Researcher: How does a nanobody grip a surface with little charge to pair with? This site on Caenorhabditis elegans Profilin-1 is mostly helical, a mix of small side chains, methionines and aromatic rings.

The target is: MSGWNAYIDTMTAAAPSIKRCAIVGAADGSVWARTEADNVFKASEEELKTFVALFNDVTQVPAKGADIEGVHYVVPRTEESLIFGKKENTGFFAVKTKSAVLIAVYEGPNEVAAQVRKAVESMQTYLNNAGY

The starting nanobody is: EVQLVESGGGLVQPGGSLRLSCAASGRTDIIYVMAWYRQAPGKGRELVAGITFLGVPTYADSVKGRFTISRDNAKNTLYLQMNSLRPEDTAVYYCAAPVESPSTIDPYDPGSVDYWGQGTLVTVSS

The two are predicted to dock like this:
Amino acid sequence: MSGWNAYIDTMTAAAPSIKRCAIVGAADGSVWARTEADNVFKASEEELKTFVALFNDVTQVPAKGADIEGVHYVVPRTEESLIFGKKENTGFFAVKTKSAVLIAVYEGPNEVAAQVRKAVESMQTYLNNAGY
Amino acid sequence: EVQLVESGGGLVQPGGSLRLSCAASGRTDIIYVMAWYRQAPGKGRELVAGITFLGVPTYADSVKGRFTISRDNAKNTLYLQMNSLRPEDTAVYYCAAPVESPSTIDPYDPGSVDYWGQGTLVTVSS
Repeated sequence: MSGWNAYIDTMTAAAPSIKRCAIVGAADGSVWARTEADNVFKASEEELKTFVALFNDVTQVPAKGADIEGVHYVVPRTEESLIFGKKENTGFFAVKTKSAVLIAVYEGPNEVAAQVRKAVESMQTYLNNAGY
Repeated sequence: EVQLVESGGGLVQPGGSLRLSCAASGRTDIIYVMAWYRQAPGKGRELVAGITFLGVPTYADSVKGRFTISRDNAKNTLYLQMNSLRPEDTAVYYCAAPVESPSTIDPYDPGSVDYWGQGTLVTVSS
């Protein structure tokens, strides 16, 4: 396996409310790394391909929501390279870099969402600076 | 290019403390991890502690609970607070930053390190 697993580990350690996450290719949704073992990120290739394509036009995502791991999320807002989804006491942040999409699924009240967003955006910035 | 400059080494009694610093300059925006390694006479370089840019630390078993690594991203400076020092901690301590590459399976493998500082000697007299 590649060294991408270290990026998964540092994100989950930095923001413990992240329960599952993945780094996938921006073009095709191929899994570069994901949480494994007790907290497996379970998204199909078809679901991930559809998911990363949402970044082709983020303005249309709030109207239809987003599906990850077979779960449908309401998307209250998006930004050019960020999609935020919510369902009950869970949510996700997804960000696009030059080559990848980072997906972090968290559990907890809204106050932990800011911590998750900060970790995900910091990784986004780092990967963009490194040419990914 | 990244340049690393260590400071803070010296002579200390067993049980004492020292704080090492490592100033990074150049392309610091691509540094994924920074680490402290040490090399005792006649030995290879071994990882002491590492820290990711998100602040997640890793420690060698021999230093857990005694050493604390930290990183100030605004100053691009790495620190190692060494407490409860022992004679076996005597070594040249090196600041290190590996080439950032997701293809690198273990960024803390000394063979993966592309940027080394000059080293700073820590001597713990028994």

Modeller: Such a surface calls for matching shapes and well-placed hydrogen bonds. Every structure and outcome here is computed, and none is measured. Numbering runs sequentially along each chain, without an antibody scheme.

Researcher: What does I105→P in the binder's CDR3 do? The isoleucine only grazes target M1.

Modeller: Computed binding goes up slightly, and this variant becomes the baseline. Proline merely brushes target M1 and G3, so the benefit may come from its ring restricting the loop's backbone.

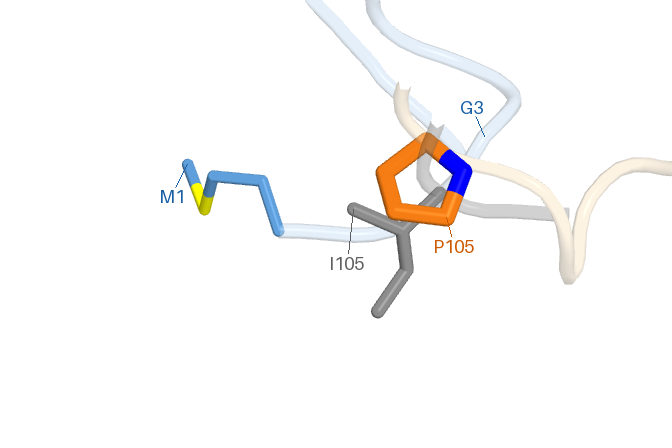
I105→P beside target M1 and G3, with the old side chain gray, the new one orange and target residues blue. In every panel, a dashed line is a polar contact in that particular model; the text counts only contacts that most of the models share.

Researcher: Its neighbour T104 has a glancing contact with target G3. What about T104→I?

Modeller: The modelled interaction is about as strong, so threonine stays. Isoleucine also just skims G3, probably leaving its extra hydrophobic surface unused. A hydrogen bond appears between binder E100 and target Y7, without evident benefit.

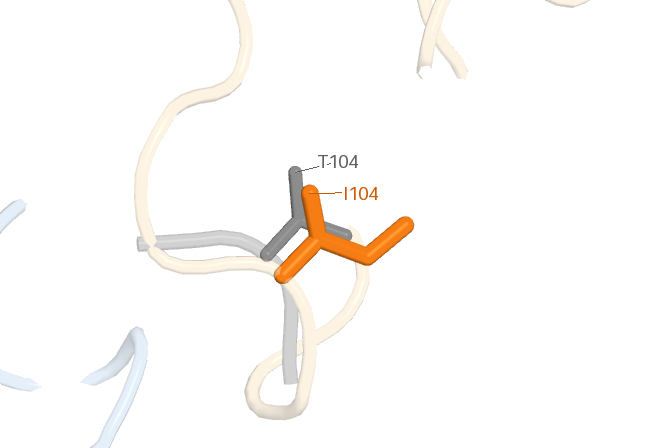
T104→I, with no target residue near enough to draw.

Researcher: And T58→K in CDR2, where threonine makes no lasting contact with the target?

Modeller: It is expected to help slightly, and K58 joins the baseline. Lysine finds no lasting partner either, so the contacts don't explain the gain.

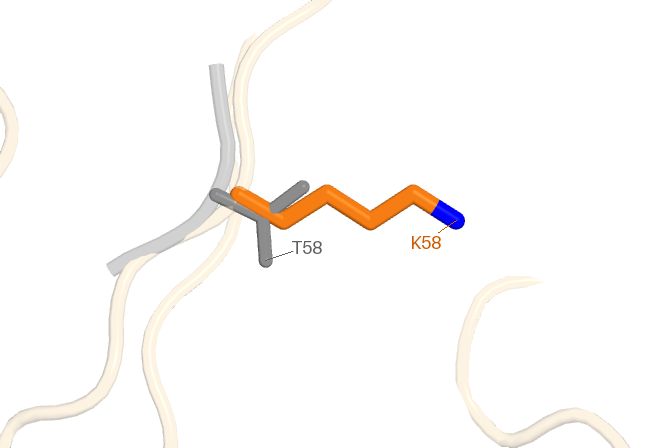
T58→K, with no target residue within drawing range.

Researcher: P102 in CDR3 rests against target W4 and Y132. How does P102→W fare?

Modeller: Computed binding goes down, and proline stays. Tryptophan keeps both partners and hydrogen-bonds to target Y132 and, backbone to backbone, G3. The backbone of binder V99 also bonds to target Y126. Accommodating so large a ring may cost more than these bonds return.

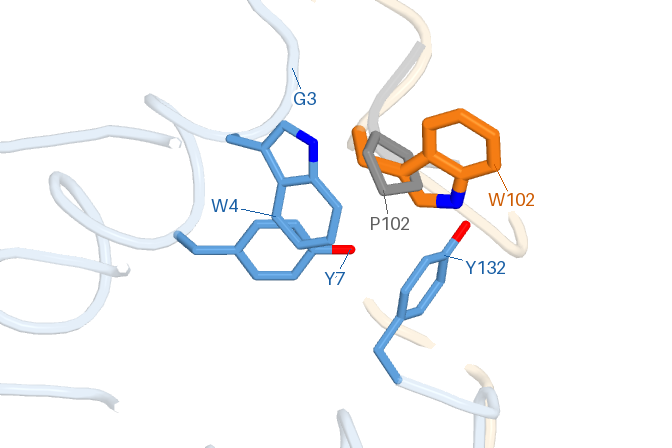
P102→W among target G3, W4, Y7 and Y132.

Researcher: What happens with L54→Y? This CDR2 leucine lies against target T10, M11 and A14.

Modeller: The modelled interaction gets much weaker, and the mutation is dropped. The nanobody can't be placed reliably, so its new contacts are uncertain. A long, rigid ring with a hydroxyl probably fits poorly on the largely nonpolar patch that leucine covers.

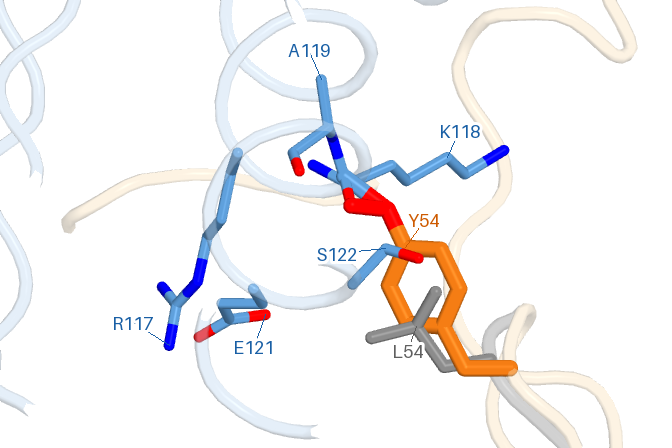
L54→Y, with the old binder laid onto the new pose, near target R117, K118, A119, E121 and S122.

Researcher: Back at the proline against target W4 and Y132, what does P102→I do?

Modeller: Computed binding hardly moves, so the baseline stands. Isoleucine touches both rings plus target Y7, while binder S101 hydrogen-bonds to Y7 and the binder's V99 backbone to target Y126. A moderate aliphatic side chain seems to suit this aromatic cluster as well as proline does.

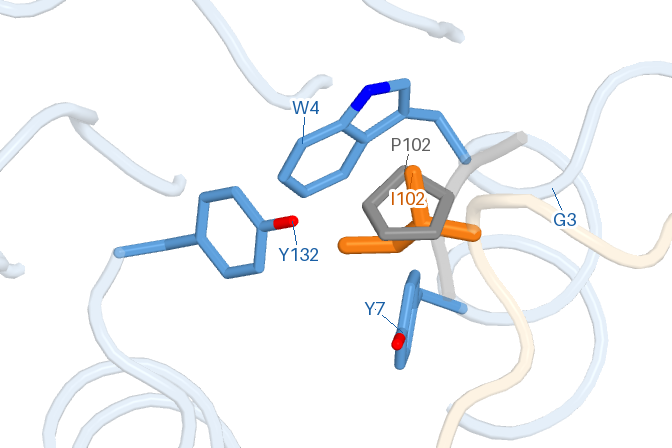
P102→I with target G3, W4, Y7 and Y132.

Researcher: F53 in CDR2 covers target S122, M123 and Y126. What about F53→V?

Modeller: It is predicted to leave binding about the same, and phenylalanine is retained. Valine reaches only Y126. Binder Y32 gains contact with target M123, and binder L54 with target A119, which may compensate. Y32 also trades its bond to target A6 and its packing against T10 for a hydrogen bond to T10, and binder R27 loses its bond to target N129.

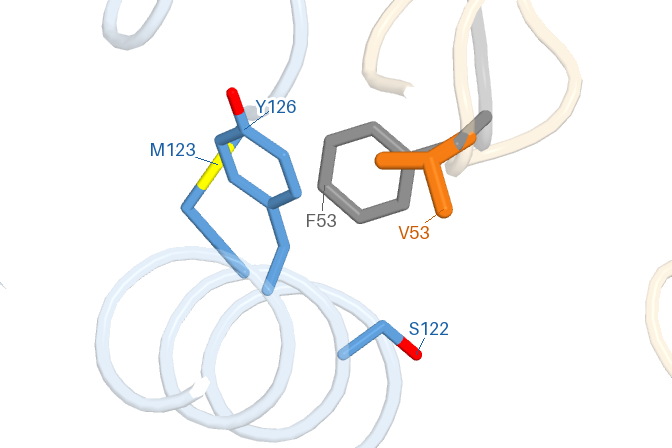
F53→V facing target S122, M123 and Y126.

Researcher: In the same loop, V56 meets target T10, A13 and A14. How does V56→F turn out?

Modeller: Computed binding falls sharply, so valine stays. No trustworthy arrangement of the complex emerges. Alanines let a helix approach closely, and there is probably too little room for a phenyl ring.

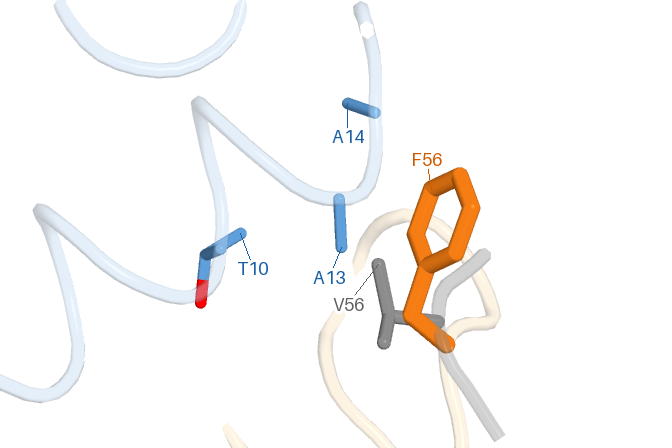
V56→F beside target T10, A13 and A14.

Researcher: And P102→V, again replacing the proline on target W4 and Y132?

Modeller: It is expected neither to help nor to hurt, and proline remains. Valine contacts target W4, Y7 and Y132, with a backbone hydrogen bond to G3. Binder E100, S101 and P105 gain contacts with target Y132, G3 and M1, respectively. With isoleucine and tryptophan, this suggests that modest size matters more here than added contacts.

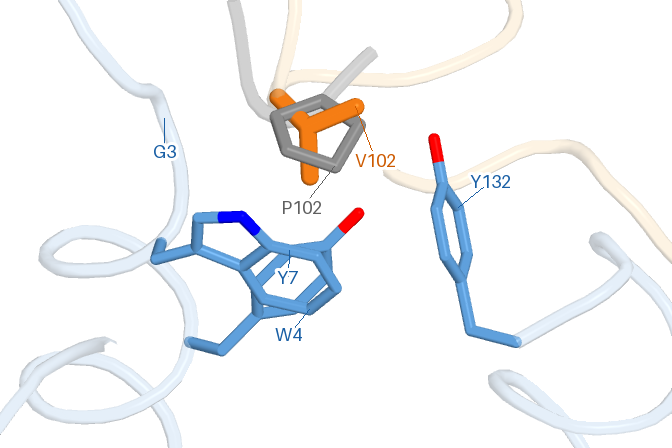
P102→V amid target G3, W4, Y7 and Y132.

Researcher: Y32 in CDR1 hydrogen-bonds to the backbone of target A6 and leans on Y7, T10 and Y126. What does Y32→I do?

Modeller: It is predicted to diminish binding greatly and is discarded. The binder's placement becomes uncertain. Tyrosine spans both target helices, and isoleucine, shorter and lacking a ring or hydroxyl, presumably cannot.

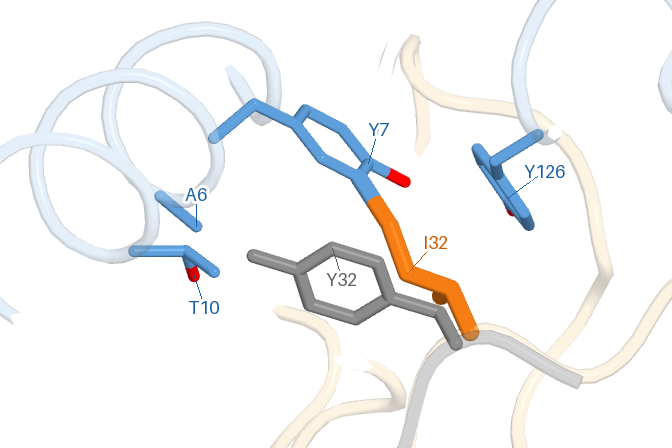
Y32→I with target A6, Y7, T10 and Y126.

Researcher: What about V56→L, at the valine touching target T10, A13 and A14?

Modeller: The modelled interaction gets weaker, so valine is kept. Leucine sits against target D9 and A13, giving up T10 and A14. Binder T52 loses its hold on T10 too, although binder Y32 switches to hydrogen-bonding it and binder S101 engages target Y132. As with phenylalanine, extra bulk seems to displace CDR2.

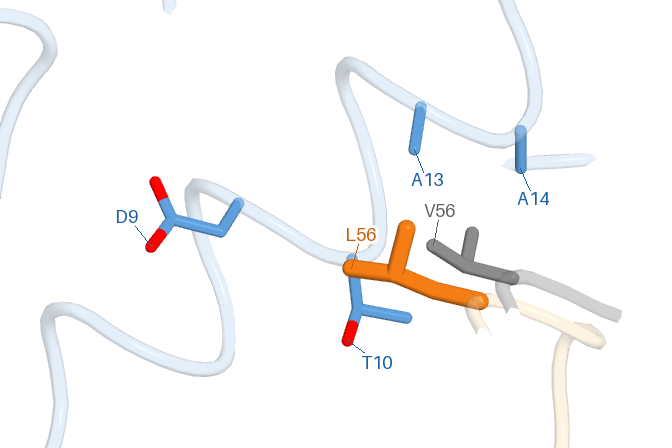
V56→L near target D9, T10, A13 and A14.

Researcher: T52 in CDR2 both presses against target T10 and hydrogen-bonds to it. How does T52→N do?

Modeller: It is expected to hurt badly, and the baseline is unchanged. There is no dependable structure to inspect. Asparagine can form hydrogen bonds too, but its longer, flat amide probably can't reproduce the close fit of threonine's hydroxyl and methyl.

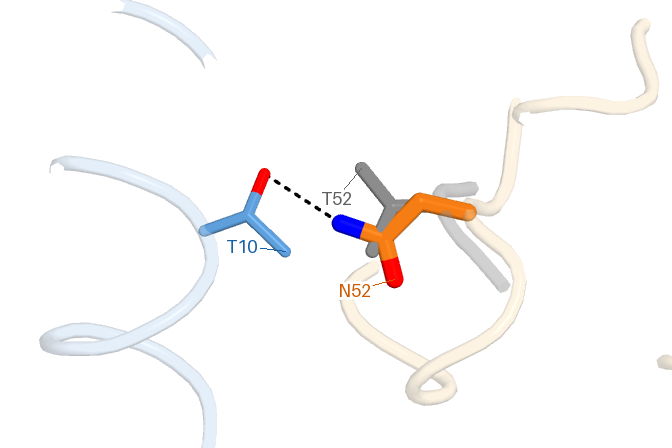
T52→N next to target T10.

Researcher: Binder P105 now lightly brushes target S2 and G3. What comes of P105→Y?

Modeller: Computed binding goes down, so proline stays. Tyrosine lies against target S2, G3 and A6, and binder E100 gains hydrogen bonds to target Y7 and Y126. Losing proline's restraint on the loop may outweigh these additions.

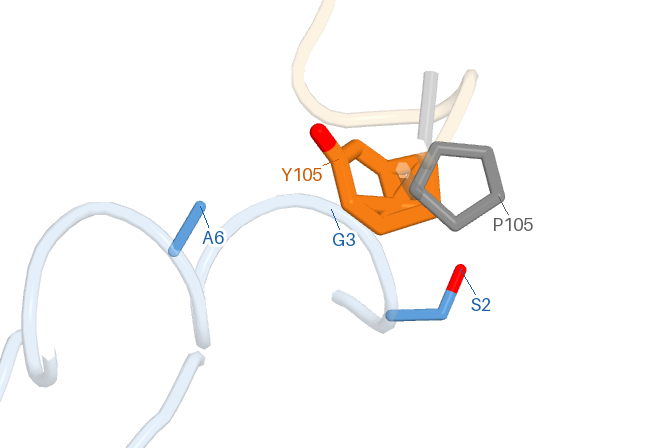
P105→Y alongside target S2, G3 and A6.

Researcher: And P105→I, swapping that proline by target S2 and G3 for the original residue?

Modeller: The reversal is predicted to diminish binding and isn't kept. Isoleucine only grazes G3. Hydrogen bonds rearrange elsewhere: new ones form, but binder R27 and T52 lose theirs to target N129 and T10. This again suggests that proline acts through loop shape.

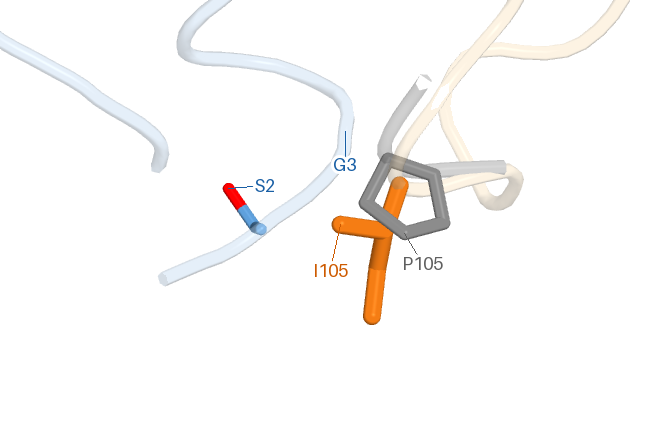
P105→I beside target S2 and G3.

Researcher: P98, also in CDR3, has no persistent contact with the target. What does P98→V do?

Modeller: The modelled interaction gets stronger, and V98 enters the baseline. Valine has no persistent contact either, and binder F53 loses touch with target S122, so the contacts offer no explanation. Perhaps freeing the backbone here lets CDR3 settle better.

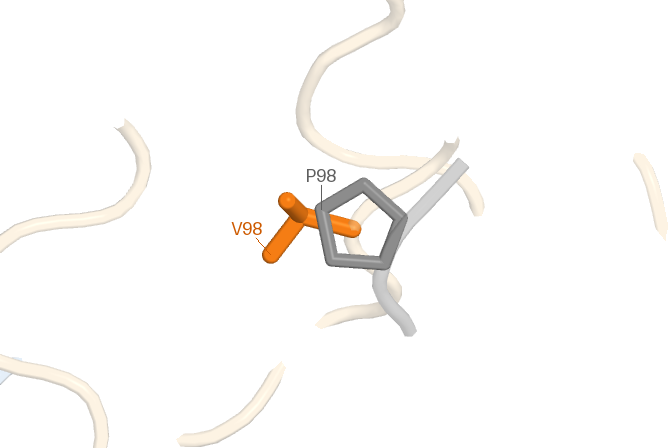
P98→V, with no target residue close enough to show.

Researcher: In this baseline, E100 in CDR3 rests on target Y126 and A130, and its backbone hydrogen-bonds to Y126. What about E100→M?

Modeller: Computed binding stays about level, so glutamate remains. Methionine keeps the backbone bond but lies against target G3 and Y7. Among other shifts, binder T104 gains a backbone bond to G3, while binder I30 leaves target A130 and binder T52 loses its hydrogen bond to target T10. Gains and losses may cancel, and the charge appears dispensable.

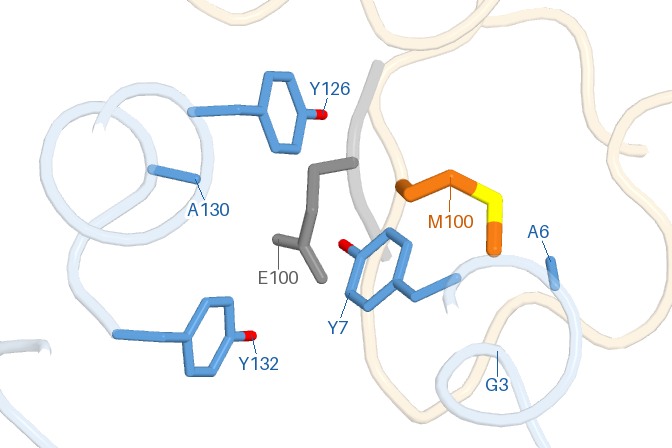
E100→M among target G3, A6, Y7, Y126, A130 and Y132.

Researcher: Which design comes out best overall?

Modeller: The one carrying T58→K/P98→V/I105→P. Its modelled interaction is far stronger than the starting design's, and its predicted interface is moderately confident.

Its sequence is: EVQLVESGGGLVQPGGSLRLSCAASGRTDIIYVMAWYRQAPGKGRELVAGITFLGVPKYADSVKGRFTISRDNAKNTLYLQMNSLRPEDTAVYYCAAVVESPSTPDPYDPGSVDYWGQGTLVTVSS

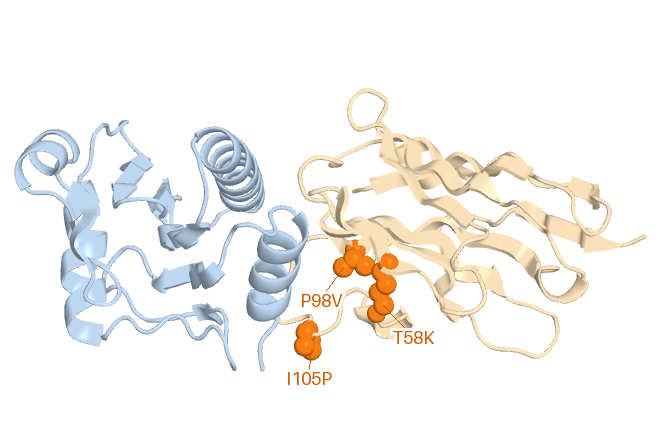
The whole final complex, with the target pale blue, the binder pale orange and side chains that differ from the start as orange spheres.

Researcher: So what does this target want from a binder?

Modeller: The predictions favor tyrosine at binder position 32, bridging the helices, and a closely fitted CDR2 around target T10 and A14: threonine at 52, leucine at 54 and a small valine at 56. Binder position 102 suits proline, valine or isoleucine against target W4 and Y132. Binder R27, D29 and I30 meet the edge at target N129 and A130, though no variant tests them. Position 53 tolerates valine, and 100 tolerates methionine.

The predicted gains come from binder residues with little or no target contact: lysine at 58, valine at 98 and proline at 105. The predictions favor keeping those and avoiding isoleucine at 32, asparagine at 52, tyrosine at 54, larger side chains at 56 and tryptophan at 102.